# Mutations in a minibinder against bacterial dihydrofolate reductase

Target, bacterial dihydrofolate reductase: MSDLPIAVIVAAADNGVIGRNNALPWDVPGDLAHFKRTTMGKPILMGRLTFESIGRPLPGRTNIVISRDPGYEAEGVRSVESLDDAIALAESIALIDGSDELMVIGGAQIYALALPRASRLYLTRVHAEPAGDAFLTGIDWGEWEEVARQENAEEDGTPAHTFLEYTRRKP

Starting minibinder: MSKEEKLKKEFKKQLKKGAKSYERYFKEENGSPLNKREEKAFKEAYKEVEESHEKEKRYSVSKVYLQYQLDALIEEKLKQ

In silico complex, binder last:
């Protein structure tokens, strides 16, 4: 049985910022549509704080929430205690549902655990250099190959942004 | 103003901005103004998100996650 690809989906500014004071320093509502389109029908993996910030299961996707609290439960989600358990569960679901990848959607701690194991990256690059206190780090860009790109011009208060897809280069 | 009151004020500001931005996007994607059913769904979703966060005093939340909550609720309401 082939291992299911692990994908990370994230939005980051050109200077690497992914957040400031627990908020995004930009407003790109087209990224919501891109996120929904990219994740729909796939298992999505997130930390407890990310799920609690979203506040409800995202429809059309199996929501897997990682929490070290073995008693953690929430309606409409599957709770697990580790990234390894989340991946194993997602692989079982994808086998039944026919999904071709599992999607890591955050937060920062889950990204840090998942990125070394990920083989696909969906990046929204926001073309701005805002001040921020959280950064997309730990990516050796030499290990990643750009395989798709969609550029979106600045429009009506929305900064220019690019939807990028990468795959990890084979050794 | 207390720390909680400042956080609540910032939360309401972020929710208002996030909902406005999401509504603009929704109208552009559909190519039309909101119809009455959609207007009702937007108002109800907004109120539900606001009340949920106030009840739990969860005021430190990303605007993008507020938009995810709105999208999920509006989709659910429009399916009824």
């Amino acid at each position: 049985m082939s291992d299911l690809p692990i994908a990370v989906i994230v939005a980051a500014a050109d200077n690497g910022v992914i957040g400031r004071n627990n908020a995004l320093p930009w407003d790109v509502p087209g990224d919501l549509a891109h996120f929904k389109r990219t994740t729909m029908g796939k298992p999505i993996l997130m930390g407890r704080l990310t799920f609690e910030s979203i506040g409800r299961p995202l429809p059309g996707r199996t929501n897997i929430v990682i929490s070290r609290d073995p008693g953690y439960e929430a309606e409409g989600v599957r709770s697990v205690e580790s990234l390894d358990d989340a991946i194993a569960l997602a692989e079982s679901i994808a086998l039944i549902d026919g999904s071709d990848e599992l999607m890591v959607i955050g937060g920062a701690q889950i990204y840090a655990l998942a990125l070394p194991r990920a083989s696909r990256l969906y990046l929204t690059r926001v073309h701005a250099e805002p001040a921020g206190d959280a950064f997309l780090t730990g990516i050796d860009w030499g290990e990643w190959e750009e395989v798709a790109r969609q550029e979106n011009a600045e429009e009506d208060g929305t900064p220019a942004h690019t939807f990028l897809e990468y795959t990890r280069r084979k050794p | 103003m207390s720390k909680e009151e400042k956080l609540k004020k910032e939360f309401k500001k972020q929710l208002k901005k996030g909902a406005k931005s999401y509504e603009r996007y929704f109208k552009e994607e559909n190519g039309s103004p909101l119809n009455k059913r959609e207007e009702k769904a937007f108002k109800e979703a907004y109120k539900e998100v606001e009340e949920s966060h106030e009840k739990e005093k969860r005021y430190s939340v990303s605007k993008v996650y507020l938009q995810y909550q709105l999208d999920a609720l509006i989709e659910e309401k429009l399916k009824q």

All structures and effects described here were computed from predicted complexes, not measured.

## A72R

A72, in the binder's third helix, lay against target R56. Arginine here was predicted to be strongly deleterious, and the starting design remained the parent. The variant could not be placed reliably on the target, perhaps because the long side chain lacked room.

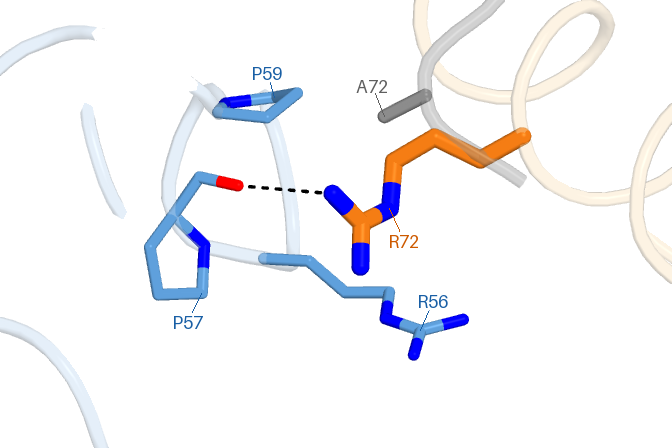
A72R near target R56, P57 and P59, with the old side chain gray, the new one orange and target residues blue. These views use one predicted model apiece and draw its polar contacts as dashes; the description keeps to bonds found in a majority of the models.

## Y25L/L73Q

Y25, in the first helix, touched target P29, G30 and A33, while L73, in the third, met target R56. The double mutation was expected to hurt and was dropped. Its binding position was uncertain. Reduced nonpolar contact at either site could have been responsible.

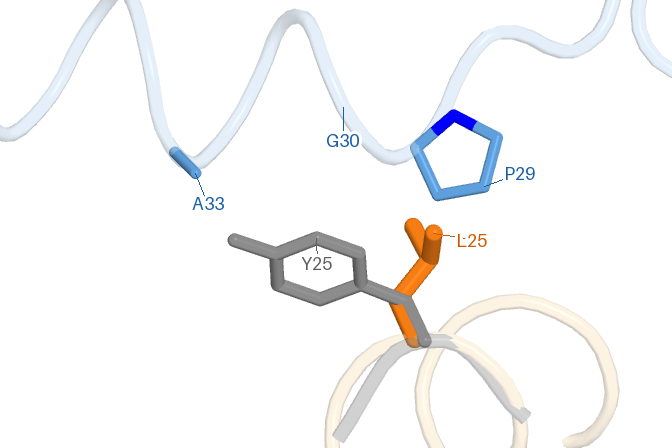
Y25L, overlaid on the earlier design's pose, near target P29, G30 and A33.

## S21T/E76D

First-helix S21 hydrogen-bonded to target D27, and third-helix E76 formed a salt bridge with target R56. The pair was predicted to be neutral and was not retained. Threonine kept the hydrogen bond and added contact with target P29, whereas the shorter aspartate lost the bridge. The changes may have offset each other.

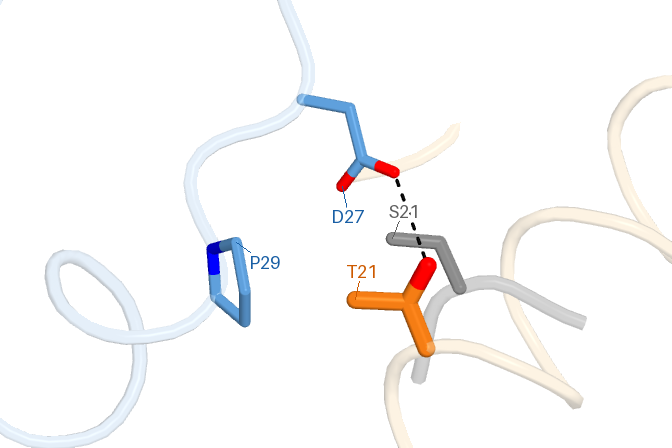
S21T beside target D27 and P29.

## S52Y

S52, in the second helix, had no lasting contact with the target. With tyrosine, the variant was expected to be a stronger binder and became the parent. The ring reached target G55, and the residue hydrogen-bonded to the backbone of target E52, with which binder R58 now formed a salt bridge. Greater reach probably brought an idle position into the interface.

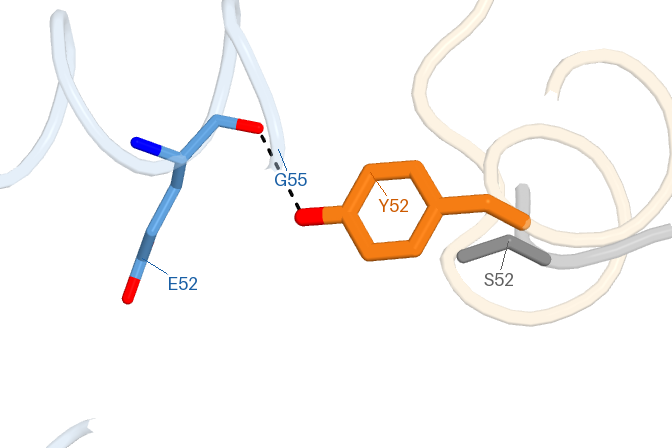
S52Y beside target E52 and G55.

## A72Q

In the new parent, A72 touched target R56 and P59. Glutamine made binding far less likely, by the model, and alanine stayed. No dependable arrangement of the complex emerged. Since glutamine is uncharged, crowding seemed a better explanation than repulsion.

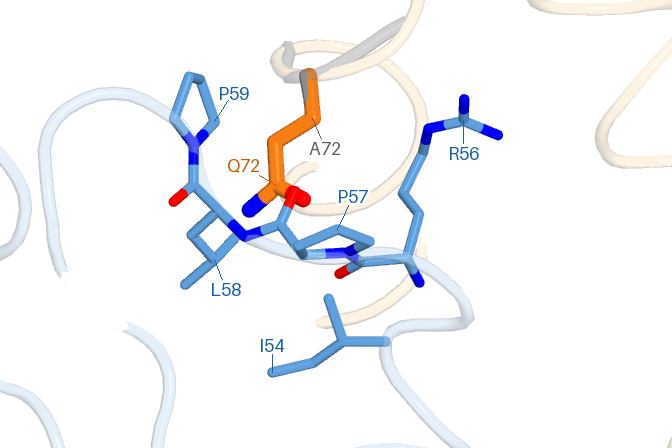
A72Q, overlaid on the earlier design's pose, near target I54, R56, P57, L58 and P59.

## K63S/Q69T

Within the third helix, K63 contacted target D27, and Q69 contacted target I54 and R56. This variant was predicted to bind much better and replaced the parent. S63 hydrogen-bonded to target D27, and T69 to the backbone of target I54. Binder Y25 gained a hydrogen bond to target K36, and binder Q67 and D71 met target L32. The shorter side chains may have let the helix settle more favorably, though neither mutation was tested alone.

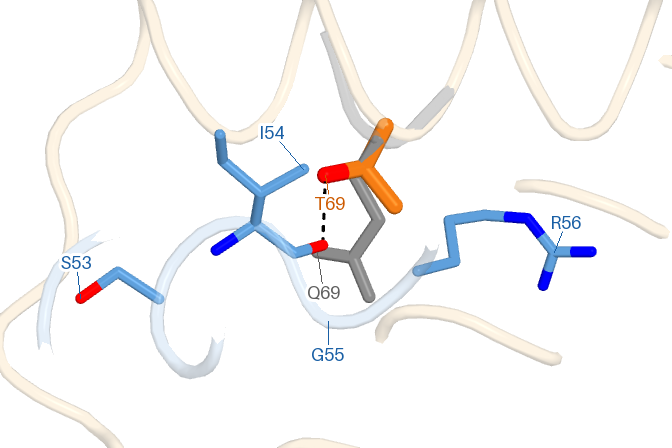
Q69T beside target S53, I54, G55 and R56.

## Q67L

Q67, in the third helix, rested against target L32. Leucine was predicted to be deleterious and was not adopted. It still touched target L32, but binder Y22 no longer did, binder Y52 lost its hydrogen bond, and binder A72 left target R56. A seemingly natural hydrophobic pairing may thus have shifted the wider fit.

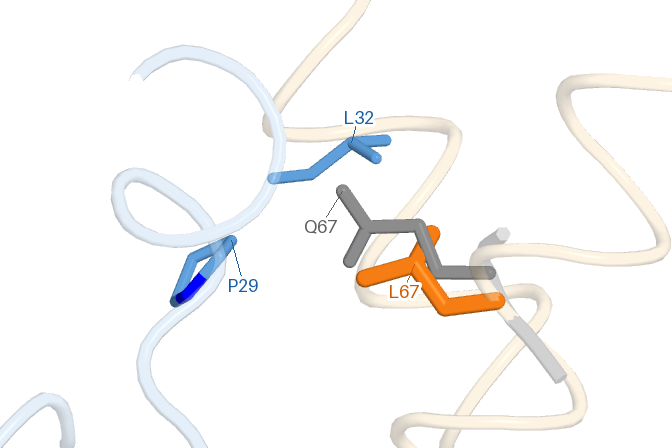
Q67L near target P29 and L32.

## A72D

Aspartate replaced A72, the binder's contact with target R56 and P59. The expected result was a much weaker binder, so the parent stood. The model found no trustworthy placement, even with a charge complementary to the target arginine. Like the longer replacements, aspartate was probably too bulky or polar for this spot.

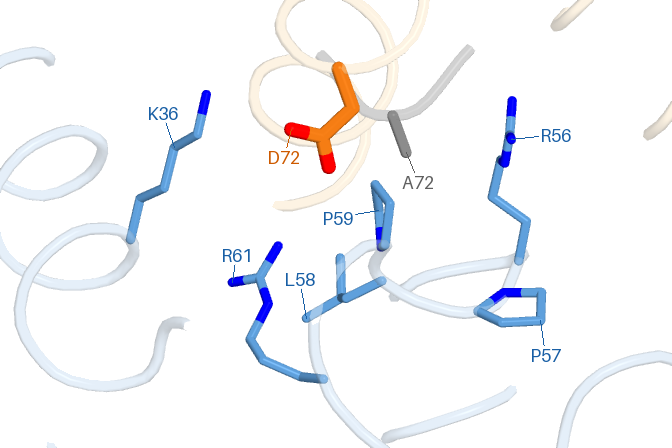
A72D near target K36, R56, P57, L58, P59 and R61.

## L73I

L73 lay against target R56. Its isomer isoleucine was predicted to be beneficial and was carried forward. The contact persisted, and binder E75 regained a salt bridge with target K36. Branching nearer the backbone may have adjusted the helix's fit, although the contacts left the cause unclear.

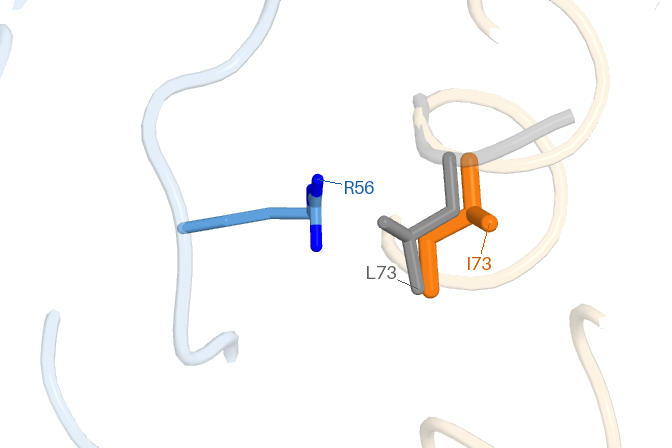
L73I beside target R56.

## S60V/Q67L

S60, in the loop before the third helix, hydrogen-bonded to the backbone of target N21 and touched target N22, while Q67 met target L32. Predicted to bind worse, the variant was set aside. Valine, lacking a hydroxyl, kept only the contact with target N22, and binder Y22 again left target L32. Q67L had been unfavorable alone, so the cost of S60V remained unknown.

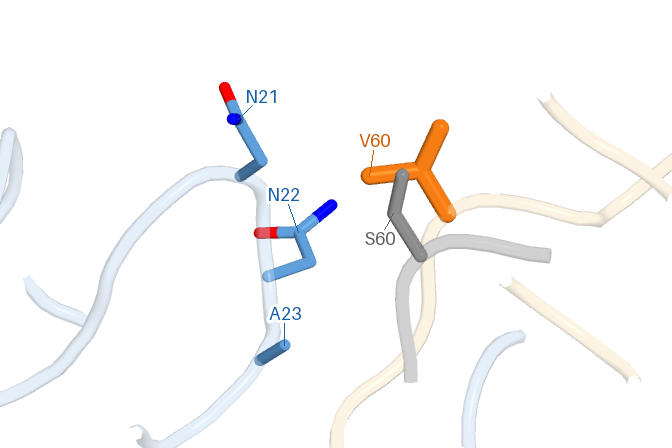
S60V near target N21, N22 and A23.

## S21F

Phenylalanine replaced S21, a hydrogen-bond partner of target D27. The model indicated little change in binding, and serine was kept. The ring lay against target D27, P29 and T158, and binder R24 formed a salt bridge with target E155. These gains may have balanced the lost hydrogen bond and the contacts surrendered by binder S60 and V61.

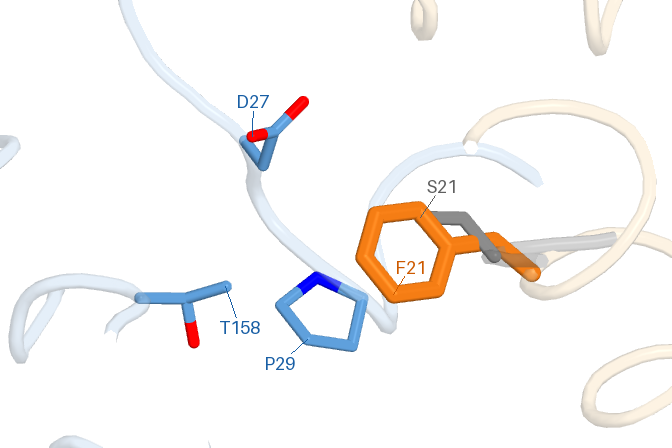
S21F beside target D27, P29 and T158.

## V61L/Y68V

Loop residue V61 touched target S53. Third-helix Y68 hydrogen-bonded to target D31 and lay against target L32 and F35. Together the mutations were expected to hurt, and neither was kept. L61 turned to target A23, L24 and P25. V68 retained the hydrophobic partners and added target L58, but lost the hydrogen bond. Either the rearranged loop or the missing tyrosine could explain the decline.

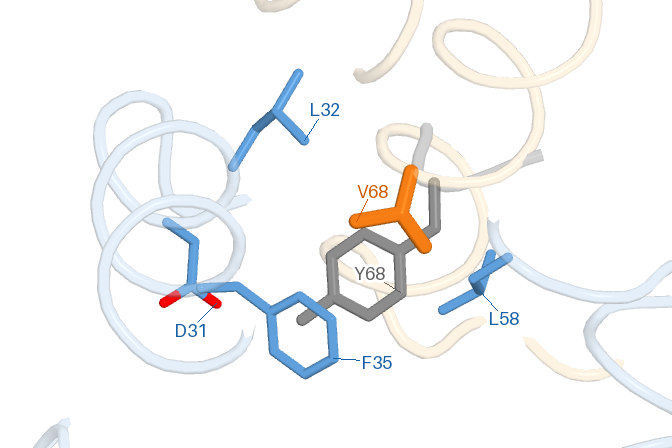
Y68V among target D31, L32, F35 and L58.

## T69W

T69 hydrogen-bonded to the backbone of target I54 and touched target R56. With tryptophan, the design was predicted to bind far worse, and threonine remained. The indole spread over target S53, I54 and G55 without that hydrogen bond, while binder Y52 lost its hold on target E52 and G55. The large ring probably displaced the tyrosine.

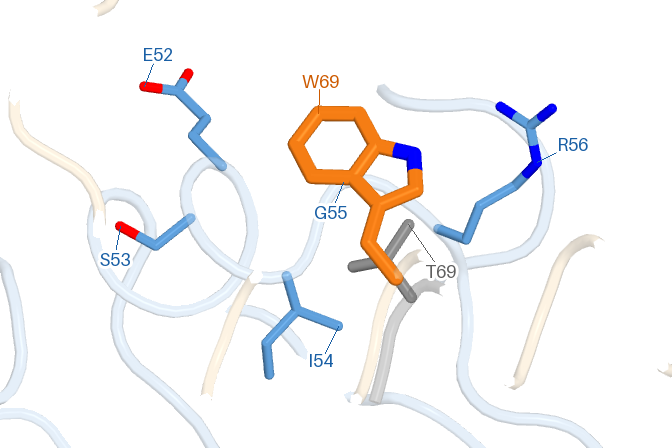
T69W beside target E52, S53, I54, G55 and R56.

## A72G

Glycine removed the methyl group with which A72 met target R56 and P59. This variant was less likely to bind, by the model, and was discarded. Only a faint contact with target P59 survived. Alanine apparently filled a small space that glycine left empty, and glycine may also have loosened the helix.

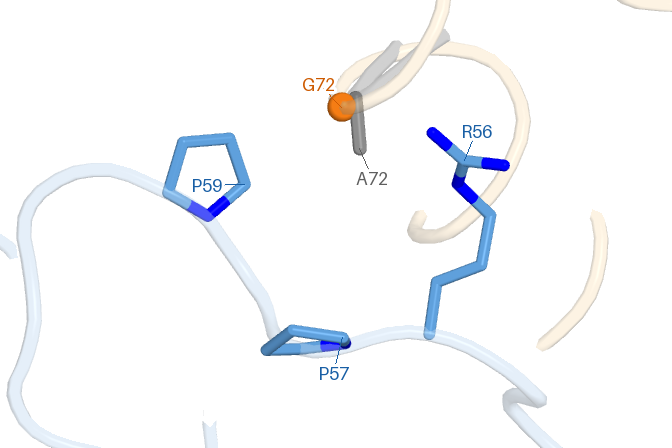
A72G near target R56, P57 and P59.

## Y52F

Binder Y52 hydrogen-bonded to the backbone of target E52 and touched target G55. Phenylalanine was predicted to be deleterious, leaving the parent unchanged. The hydrogen bond disappeared, and the ring only grazed target G55. Because the two residues differ solely by a hydroxyl, that group probably anchored the ring.

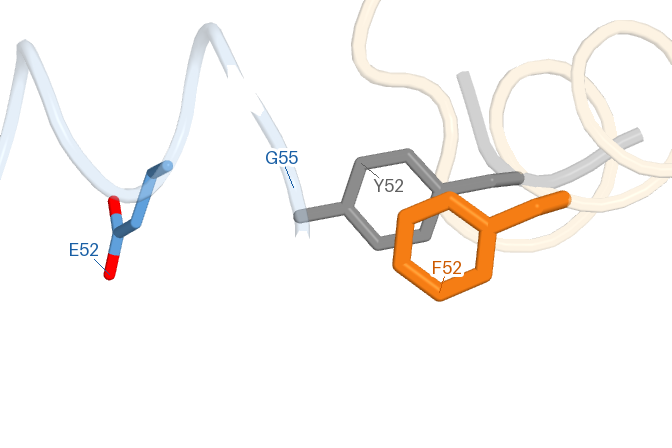
Y52F near target E52 and G55.

## Y22R/Y25F

In the first helix, Y22 touched target L32, while Y25 touched target L32 and A33 and hydrogen-bonded to target K36. The combination was expected to hurt greatly and was rejected. R22 still met target L32, but F25 shifted to target P29 and G30 and lost the hydrogen bond. A charge beside the target leucine, the missing hydroxyl, or both may have been costly.

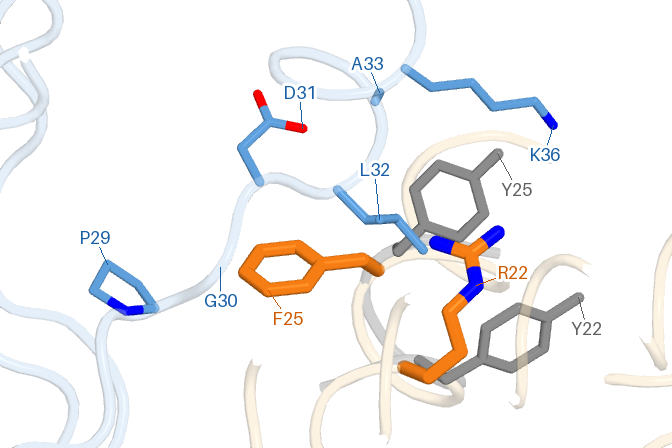
Y22R/Y25F near target P29, G30, D31, L32, A33 and K36.

## V64L

V64, early in the third helix, contacted target L24. Leucine was predicted to be neutral and was not taken up. It touched target D31 instead, and binder Q67 lost contact with target L32. The extra length seemingly exchanged contacts without improving the fit.

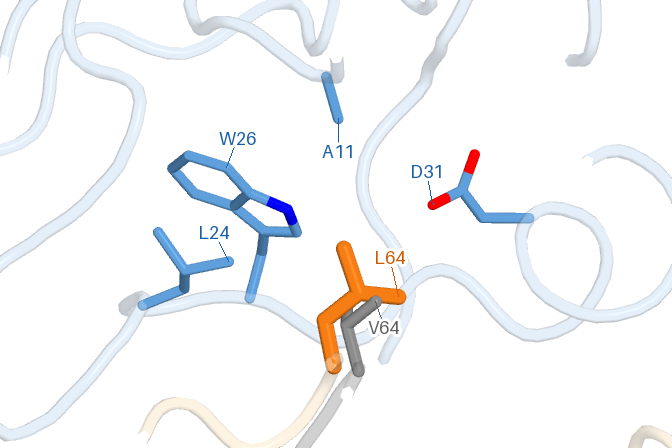
V64L near target A11, L24, W26 and D31.

## The resulting design

The best design carried S52Y/K63S/Q69T/L73I. It was predicted to bind far better than the starting design, with a confidently modelled interface.

Final sequence: MSKEEKLKKEFKKQLKKGAKSYERYFKEENGSPLNKREEKAFKEAYKEVEEYHEKEKRYSVSSVYLQYTLDAIIEEKLKQ

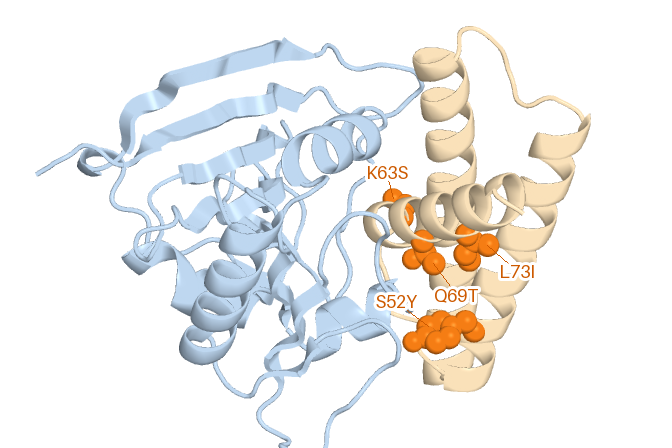
The final complex, with the target pale blue, the binder pale orange and side chains that differ from the start as orange spheres.

## What the predictions favor

Along target E52 to P59, the predictions favored polar anchors and closely fitted side chains. Binder position 52 preferred tyrosine, whose hydroxyl could reach the target backbone. Position 72 needed alanine, with glycine apparently too small and arginine, glutamine and aspartate too large. Isoleucine suited position 73, and threonine suited 69, although its benefit was seen only together with S63.

Around target L32, the favored design kept binder Y22, Y25, Q67 and Y68, with Y68 also hydrogen-bonding to target D31 and Y25 to target K36. These tyrosines were changed only in double mutations, so their individual importance remained uncertain. Binder D71 and E75 supplied negative charge for target K36, and E76 for target R56. Binder positions 21 and 64 tolerated larger residues without gain.

The predictions argued against bulk at binder positions 69 and 72, leucine at 67, and removal of the hydroxyl at 52. Added hydrophobic surface was not expected to help where it cost hydrogen bonds or neighboring contacts.